Mutational analysis of a minibinder against a DUF4259 domain-containing protein

The target was a DUF4259 domain-containing protein from Sphingomonadales.

Target sequence: MGAWGSKFDENDDAADWLDEFESSPNWLSVDAALDLGEDYVEAPEASIVLAACEVVAAGLGNASPQLSETVVAWAKANSTDAAQRKSAAKHAAERVRDDSELQELWSEAEEFSEWQRHVDETISRL

Starting binder sequence: MRRVRRAIFRAWLSIARRLREAFGLSEPEIREFFREHRPPFRPRRRAIRRAAGSLSEPEAIRRLLRFIYEAFDRYLDEVERRAAQ

Backbone model:
Amino acid sequence: MGAWGSKFDENDDAADWLDEFESSPNWLSVDAALDLGEDYVEAPEASIVLAACEVVAAGLGNASPQLSETVVAWAKANSTDAAQRKSAAKHAAERVRDDSELQELWSEAEEFSEWQRHVDETISRL
Amino acid sequence: MRRVRRAIFRAWLSIARRLREAFGLSEPEIREFFREHRPPFRPRRRAIRRAAGSLSEPEAIRRLLRFIYEAFDRYLDEVERRAAQ
Repeated sequence: MGAWGSKFDENDDAADWLDEFESSPNWLSVDAALDLGEDYVEAPEASIVLAACEVVAAGLGNASPQLSETVVAWAKANSTDAAQRKSAAKHAAERVRDDSELQELWSEAEEFSEWQRHVDETISRL
Repeated sequence: MRRVRRAIFRAWLSIARRLREAFGLSEPEIREFFREHRPPFRPRRRAIRRAAGSLSEPEAIRRLLRFIYEAFDRYLDEVERRAAQ
């Protein structure tokens, strides 16, 4: 997993997921990302969770300025569907924040508190 | 696989810090750099796991570090080209 910053789209796993999502937006992809099960969450899956949470937040009217305008418009047009995913998105993001390989990787970096702040900001908009 | 992911993670963050500190790039400029200069054949998660699993750990780390340094060299070439304009 290549990362160049601590924001949700500043890594190759999230960037790839968002590029594919934008070409064919759908809630099944969001649901698949948020369905973590019981197993330890690895960094690629965790990064995609945070990106999917940003799609849900956009549908709630709380889009990040870094999310593509095309994705924001789609999510807002489907706001009832976004609202149905609010709880799942919040719980998945909290799990990524607290108990994931992504959290472990960031905990060893100088940017750890920055990353924690960004994840908390995402959660606050769900 | 975790050691390989950690090595890639640290290397890319080191490159990003160098871009900020040595070249003074802003956050939007760094974002654009990585979106445009990422290798076009980025290994999928499954492919990375398979490639790392068939190599000794030192060999897998060496190959991934070479890949990262080649990306940095491409960035330096771009900086030189822009400075000549």

All structures and binding outcomes below were predicted by computation, and none was measured.

1. The first round changed I to Y at position 8 and R to G at position 31 of the binder, and the variant was predicted to gain affinity. In helix 1, I8 had only grazed target M1 and G2, whereas the larger Y8 packed against both. In helix 2, G31 gave up the arginine's salt bridge with target E10 and contact with Q66, but also shed its like-charge approach to K7. Better packing or relieved repulsion could have been responsible. Both mutations were carried into the parent, the best design so far, on which the next round was built.

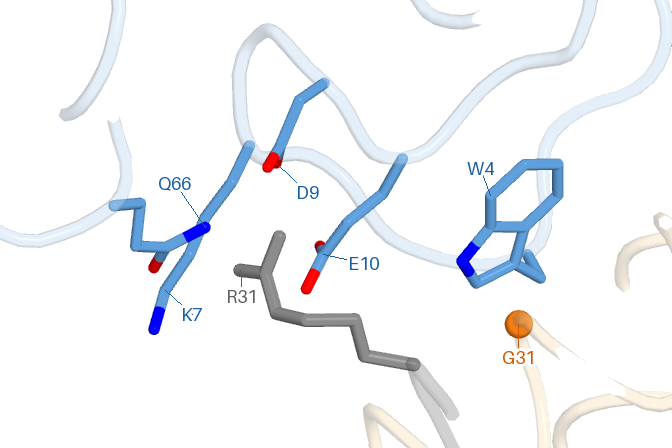
R to G at position 31 near target W4, K7, E10 and Q66, with the old side chain gray, the new one orange and target residues blue. Throughout, dashed lines are the polar contacts of just the one model drawn; the text counts only contacts that most of the models share.

2. Between the parent and a variant with Y to L at position 8 and E to Q at position 27, the better predicted binder was the parent, by a wide margin. Y8 had packed on target M1 and G2, while E27 in helix 2 had lain near the similarly charged target E10. The variant could not be placed reliably on the target, so its contacts offered no explanation. The parent was retained.

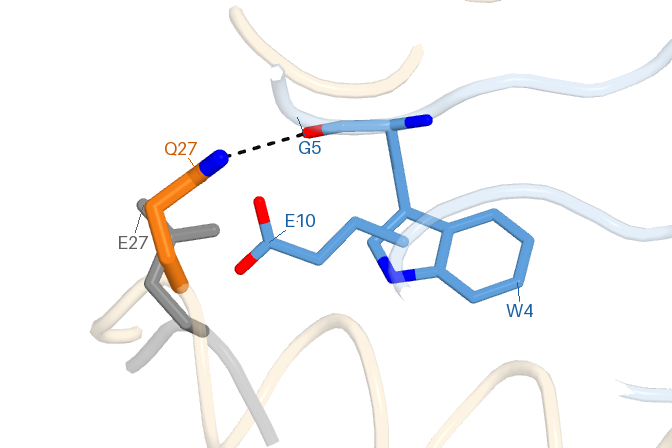
E to Q at position 27, with target W4, G5 and E10.

3. For I to V at position 30, essentially no effect on affinity was expected. I30 in helix 2 had packed on target W4, and the shorter valine made no lasting contact. That packing therefore appeared dispensable, or was offset by new contacts such as a salt bridge from binder R35 to target D9. The mutation was not kept.

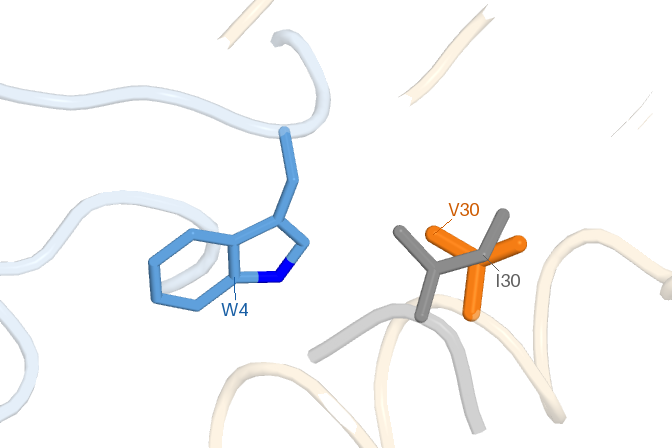
I to V at position 30, with target W4.

4. With R to F at position 2 and A to I at position 16, both in helix 1, predicted affinity fell. R2 had lightly touched target Y40, E101 and E104, whereas F2 packed on E101 and L105. I16 met target W4 as alanine had, but the binder shifted, and its L13 and R20 lost their contacts with W4. The branched isoleucine may have crowded this spot, although it was not tested alone. Both mutations were dropped.

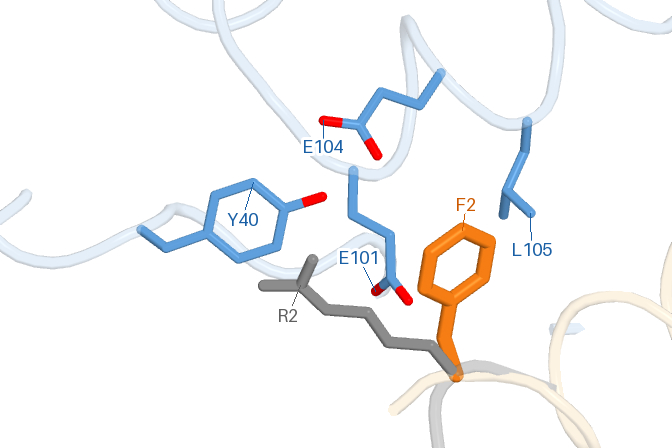
R to F at position 2, with target Y40, E101, E104 and L105.

5. After R to E at position 35 and R to H at position 44, modelled engagement of the target waned. Position 35 in helix 2 only brushed the target in either form. R44 in helix 3, however, had formed salt bridges with target D13 and D16, which the shorter, largely neutral histidine did not maintain. Both mutations removed positive charge facing an acidic surface, a plausible cause of the decline. The parent stood.

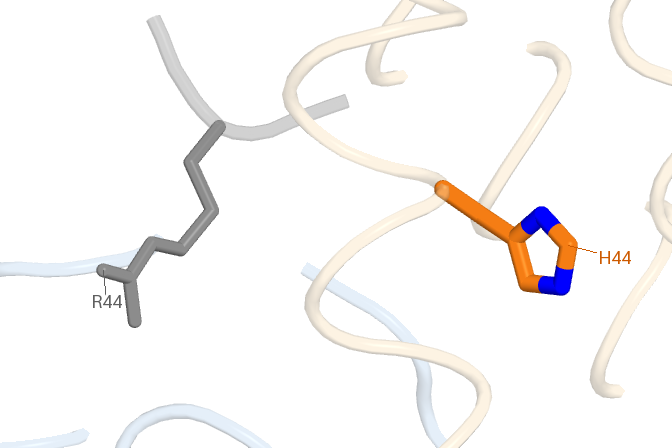
R to H at position 44, with the old binder laid onto the new pose and no target residue close enough to draw.

6. The variant with R to H at position 6 and Y to T at position 8 was predicted to lose affinity. H6 still packed on target L105, but offered E108 a hydrogen bond in place of the arginine's salt bridge. The small T8 lost the tyrosine's contact with target M1 and G2. Either loss could have loosened helix 1, and neither mutation was kept.

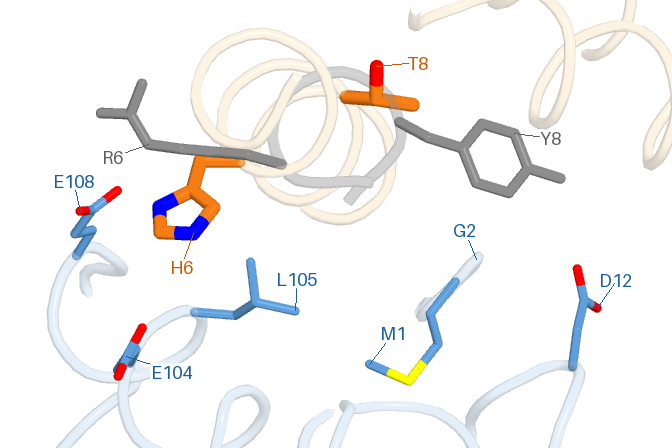
R to H at position 6 and Y to T at position 8, with target M1, G2, D12, E104, L105 and E108.

7. Of the parent and the variant with W to M at position 12, the better predicted binder was the variant. Both side chains packed from helix 1 on target G2 and A3. Elsewhere, binder R38 gained packing on target W4 and A15 and a salt bridge with D19, while binder R20 and I30 lost contact with W4. The slimmer, flexible methionine may have let the binder settle more closely around the target's N-terminus. This variant became the parent.

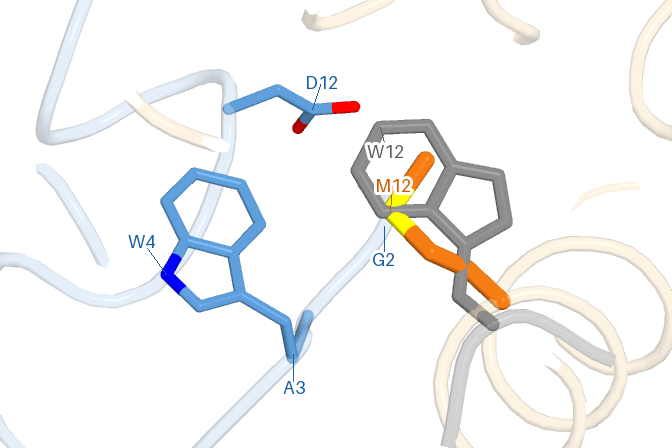
W to M at position 12, with target G2, A3, W4 and D12.

8. The expected effect of F to Y at position 34 with E to A at position 36, both in helix 2, was strongly detrimental. Y34 packed on target W4 as phenylalanine had, and position 36 had no stable contact before or after. Binder R38, however, lost its packing on target W4, D12 and A15. The added hydroxyl may have disturbed that neighbor, but a contribution from A36 could not be excluded. The variant was discarded.

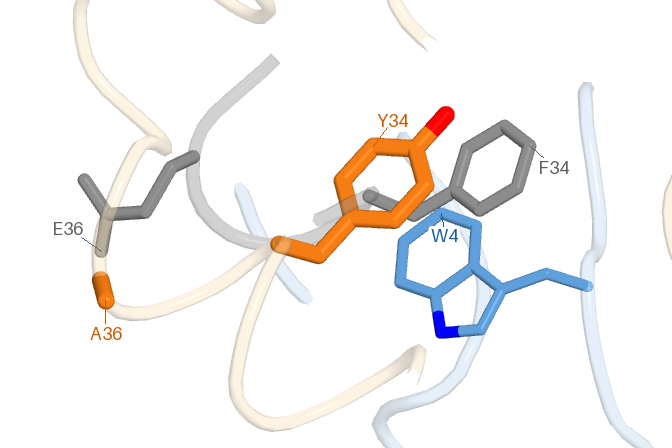
F to Y at position 34 and E to A at position 36, with target W4.

9. With E to G at position 27 and F to Y at position 34, computed affinity dropped. E27 had made no persistent contact in this parent, and G27 only skimmed target W4 and E10. Y34 stayed against W4, while binder R38 lost the same packing as in round 8. The recurrence suggested that the tyrosine interfered with R38, without isolating its effect on affinity. The parent was unchanged.

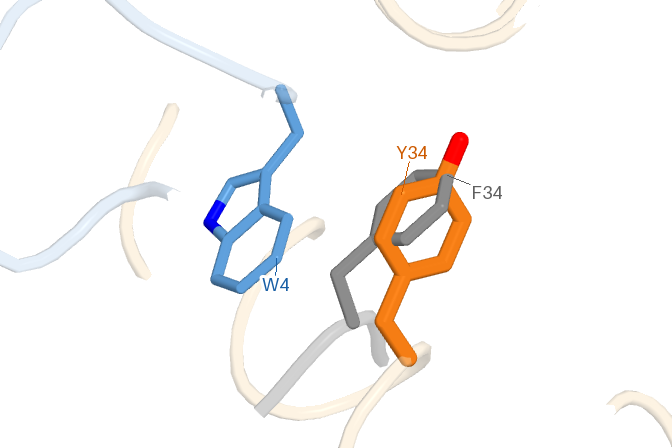
F to Y at position 34, with target W4.

10. Following R to K at position 38 and R to N at position 42, predicted engagement weakened sharply. R38, in the loop before helix 3, had packed on target W4, D12 and A15 and formed salt bridges with D16 and D19. Lysine kept only the bridge to D16. In helix 3, the neutral N42 lost the arginine's bridges to target D12, D13 and D16. Much of the charge pairing with this acidic patch was thus gone, which probably explained the result. Neither mutation was adopted.

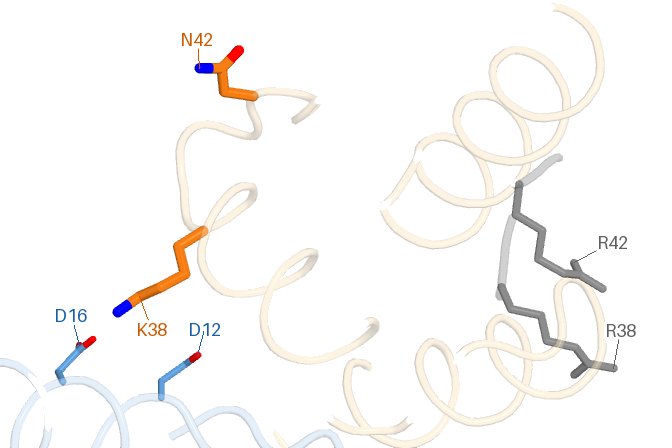
R to K at position 38 and R to N at position 42, with target D12 and D16 and the old binder laid onto the new pose.

11. The variant with M to G at position 1 was expected to lose affinity. Neither residue at the binder's N-terminus held a contact with the target, so the interface did not explain the result. Methionine was retained.

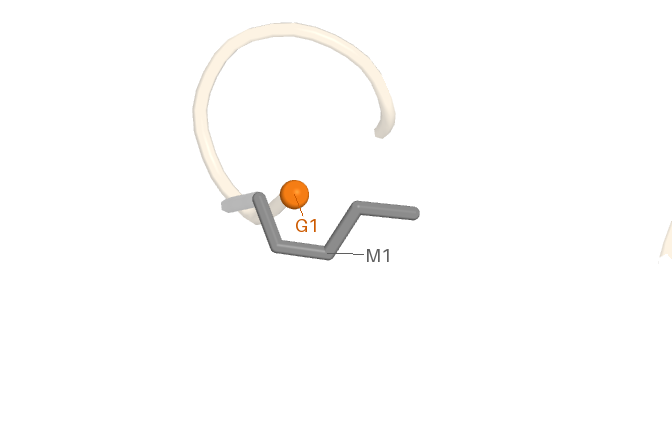
M to G at binder position 1, with no target residue close enough to draw.

12. When the parent was compared with a variant carrying P to G at position 28 and P to A at position 43, the variant was the better predicted binder. Neither site, in helices 2 and 3 respectively, was in regular contact with the target before or after. Binder R2 gained a salt bridge with target E42 and packing on E101, while binder R6 gained a hydrogen bond to Y40 and lost its bridge to E108. Proline constrains the backbone, so removing it may have allowed the helices to adjust, an indirect effect that could not be assigned to either site. Both mutations entered the parent.

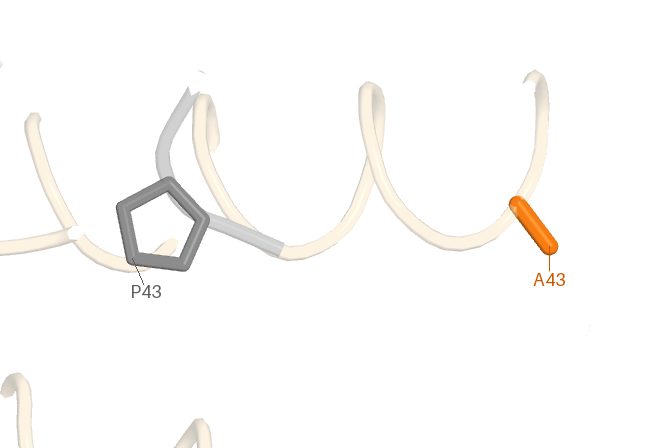
P to A at position 43, with the old binder laid onto the new pose and no target residue close enough to draw.

13. For R to K at position 38 alone, the predicted effect on affinity was severely detrimental. R38 had packed on target W4 and formed salt bridges with D12, D16 and D19, none of which K38 sustained. Because the charge was conserved, this round and round 10 suggested that the site needed arginine's flat guanidinium group, which can lie against an aromatic ring while reaching several carboxylates. Arginine was kept.

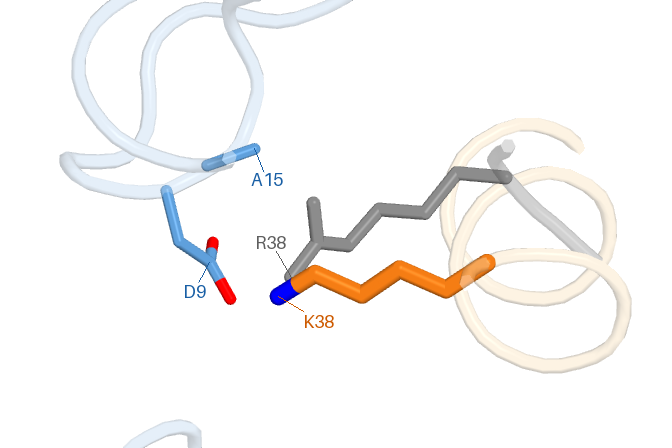
R to K at position 38, with target D9 and A15 and the old binder laid onto the new pose.

14. With R to M at position 5 and F to D at position 9, both in helix 1, predicted affinity fell steeply. R5 had paired with target E42 and E101 and packed on P44, while F9 had rested against target A3, L102, L105 and W106. No dependable binding arrangement emerged for the variant. Methionine cannot form salt bridges, and aspartate is poorly suited to a hydrophobic patch on an acidic protein, so either could have been responsible. The parent was retained.

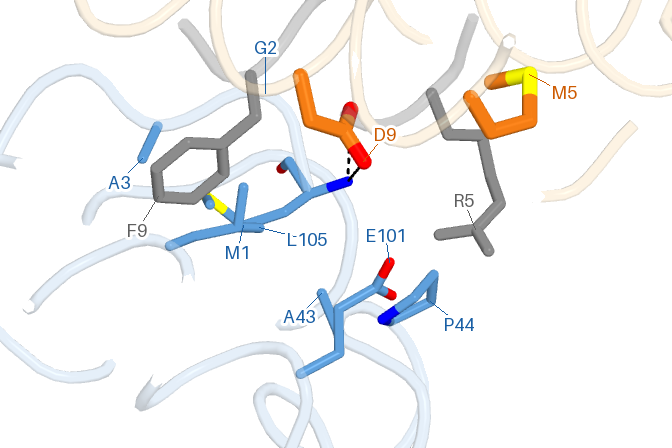
R to M at position 5 and F to D at position 9, with target M1, G2, A3, A43, P44, E101 and L105.

15. After E to G at position 27 alone, modelled engagement declined greatly. E27 had sat near the like charge of target E114, and G27 had no consistent contact. Removing a repulsion should have helped, so the contacts did not account for the outcome. Glycine may have destabilized helix 2, and it was not kept.

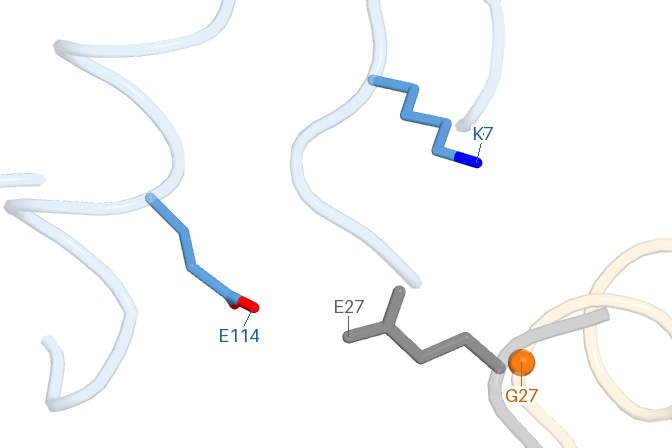
E to G at position 27, with target K7 and E114.

16. The variant with A to G at position 16 was predicted to lose much of its affinity. The alanine methyl had packed on target W4. Glycine lost this contact, and binder R38 also ceased to pack on W4. Together with round 4, this suggested a close fit for a small side chain, although glycine may also have weakened helix 1. The parent stood.

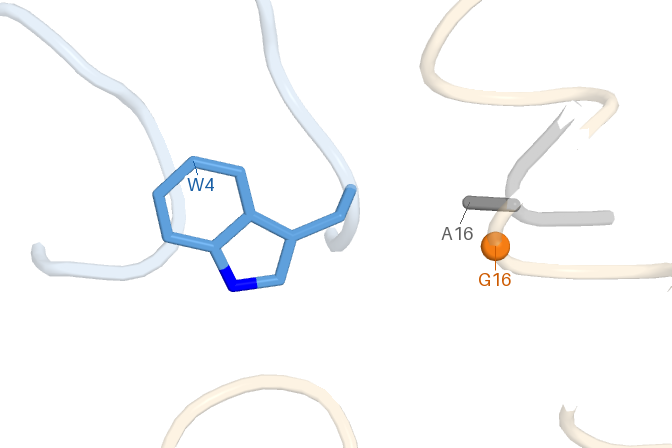
A to G at position 16, with target W4.

17. Of the parent and a variant with R to F at position 10 and F to Y at position 34, the parent was by far the better predicted binder. In helix 1, F10 exchanged the arginine's salt bridge with target E108 for packing on L105, E108 and A109. Y34 again lay against target W4, and binder R2 lost its contacts with target E42 and E101. The new packing evidently did not compensate, but the cost could not be apportioned between the mutations. Both were dropped.

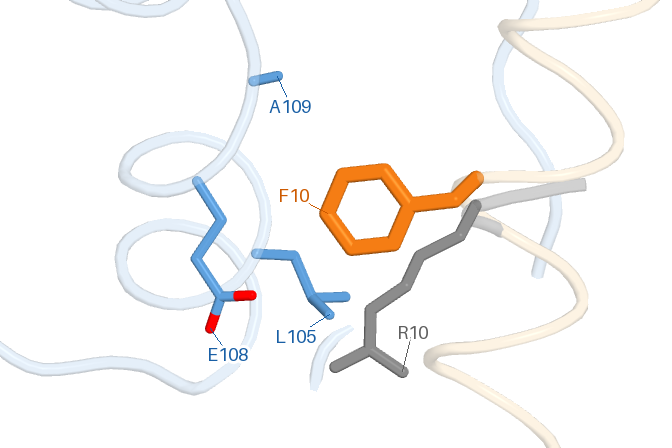
R to F at position 10, with target L105, E108 and A109.

18. The expected effect of R to E at position 44 was highly detrimental. R44 had packed on target M1 and D12 and formed salt bridges with D12 and D16, whereas E44 held no contact. The reversed charge was probably repelled by these aspartates. Like the histidine in round 5, glutamate could not supply the arginine's salt bridges, and the parent was kept.

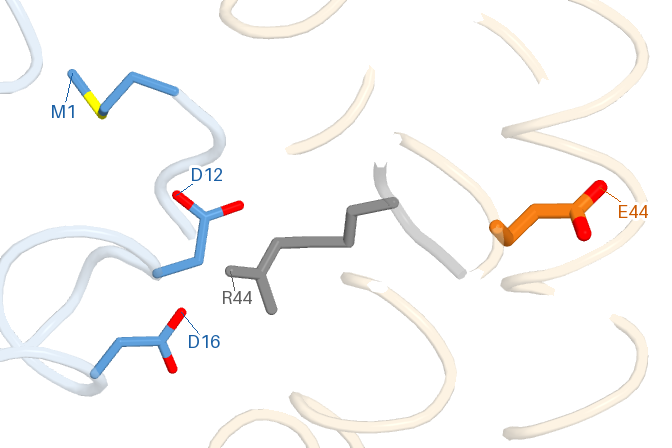
R to E at position 44, with target M1, D12 and D16.

The best design overall was the variant from round 12, which carried Y8, M12, G28, G31 and A43. It was predicted to bind far better than the starting design, and its interface was modelled with confidence.

Final binder sequence: MRRVRRAYFRAMLSIARRLREAFGLSEGEIGEFFREHRPPFRARRRAIRRAAGSLSEPEAIRRLLRFIYEAFDRYLDEVERRAAQ

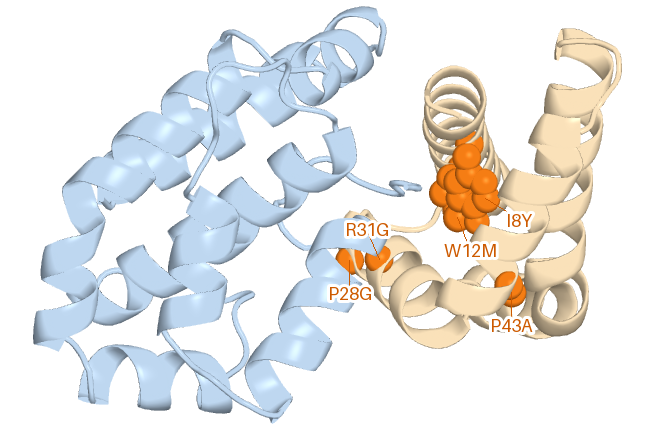
The final complex, with the target pale blue, the binder pale orange and side chains that differ from the start shown as orange spheres.

The predictions favored a binder with a hydrophobic center surrounded by arginines. Binder Y8 and M12 covered the target's first residues, with methionine preferred over tryptophan at position 12. F9 met the nonpolar patch at target A3, L102, L105 and W106. L13, A16 and F34 packed around target W4, with L13 also forming a backbone hydrogen bond to A3. Around this center, binder R2, R5, R6, R10 and R17 paired with target glutamates at position 42 and from 101 to 111, while R38 and R44 engaged the aspartate patch at D12, D16 and D19.

Single mutations argued most clearly against lysine at binder position 38, glutamate at 44 and glycine at 16 or 27, and less strongly against glycine at 1. Paired mutations gave less certain grounds for avoiding smaller residues at 8, an acid at 9, a bulky residue at 16, tyrosine at 34 and the loss of other interface arginines. Away from the direct contacts, the predictions favored replacing the prolines at 28 and 43 together.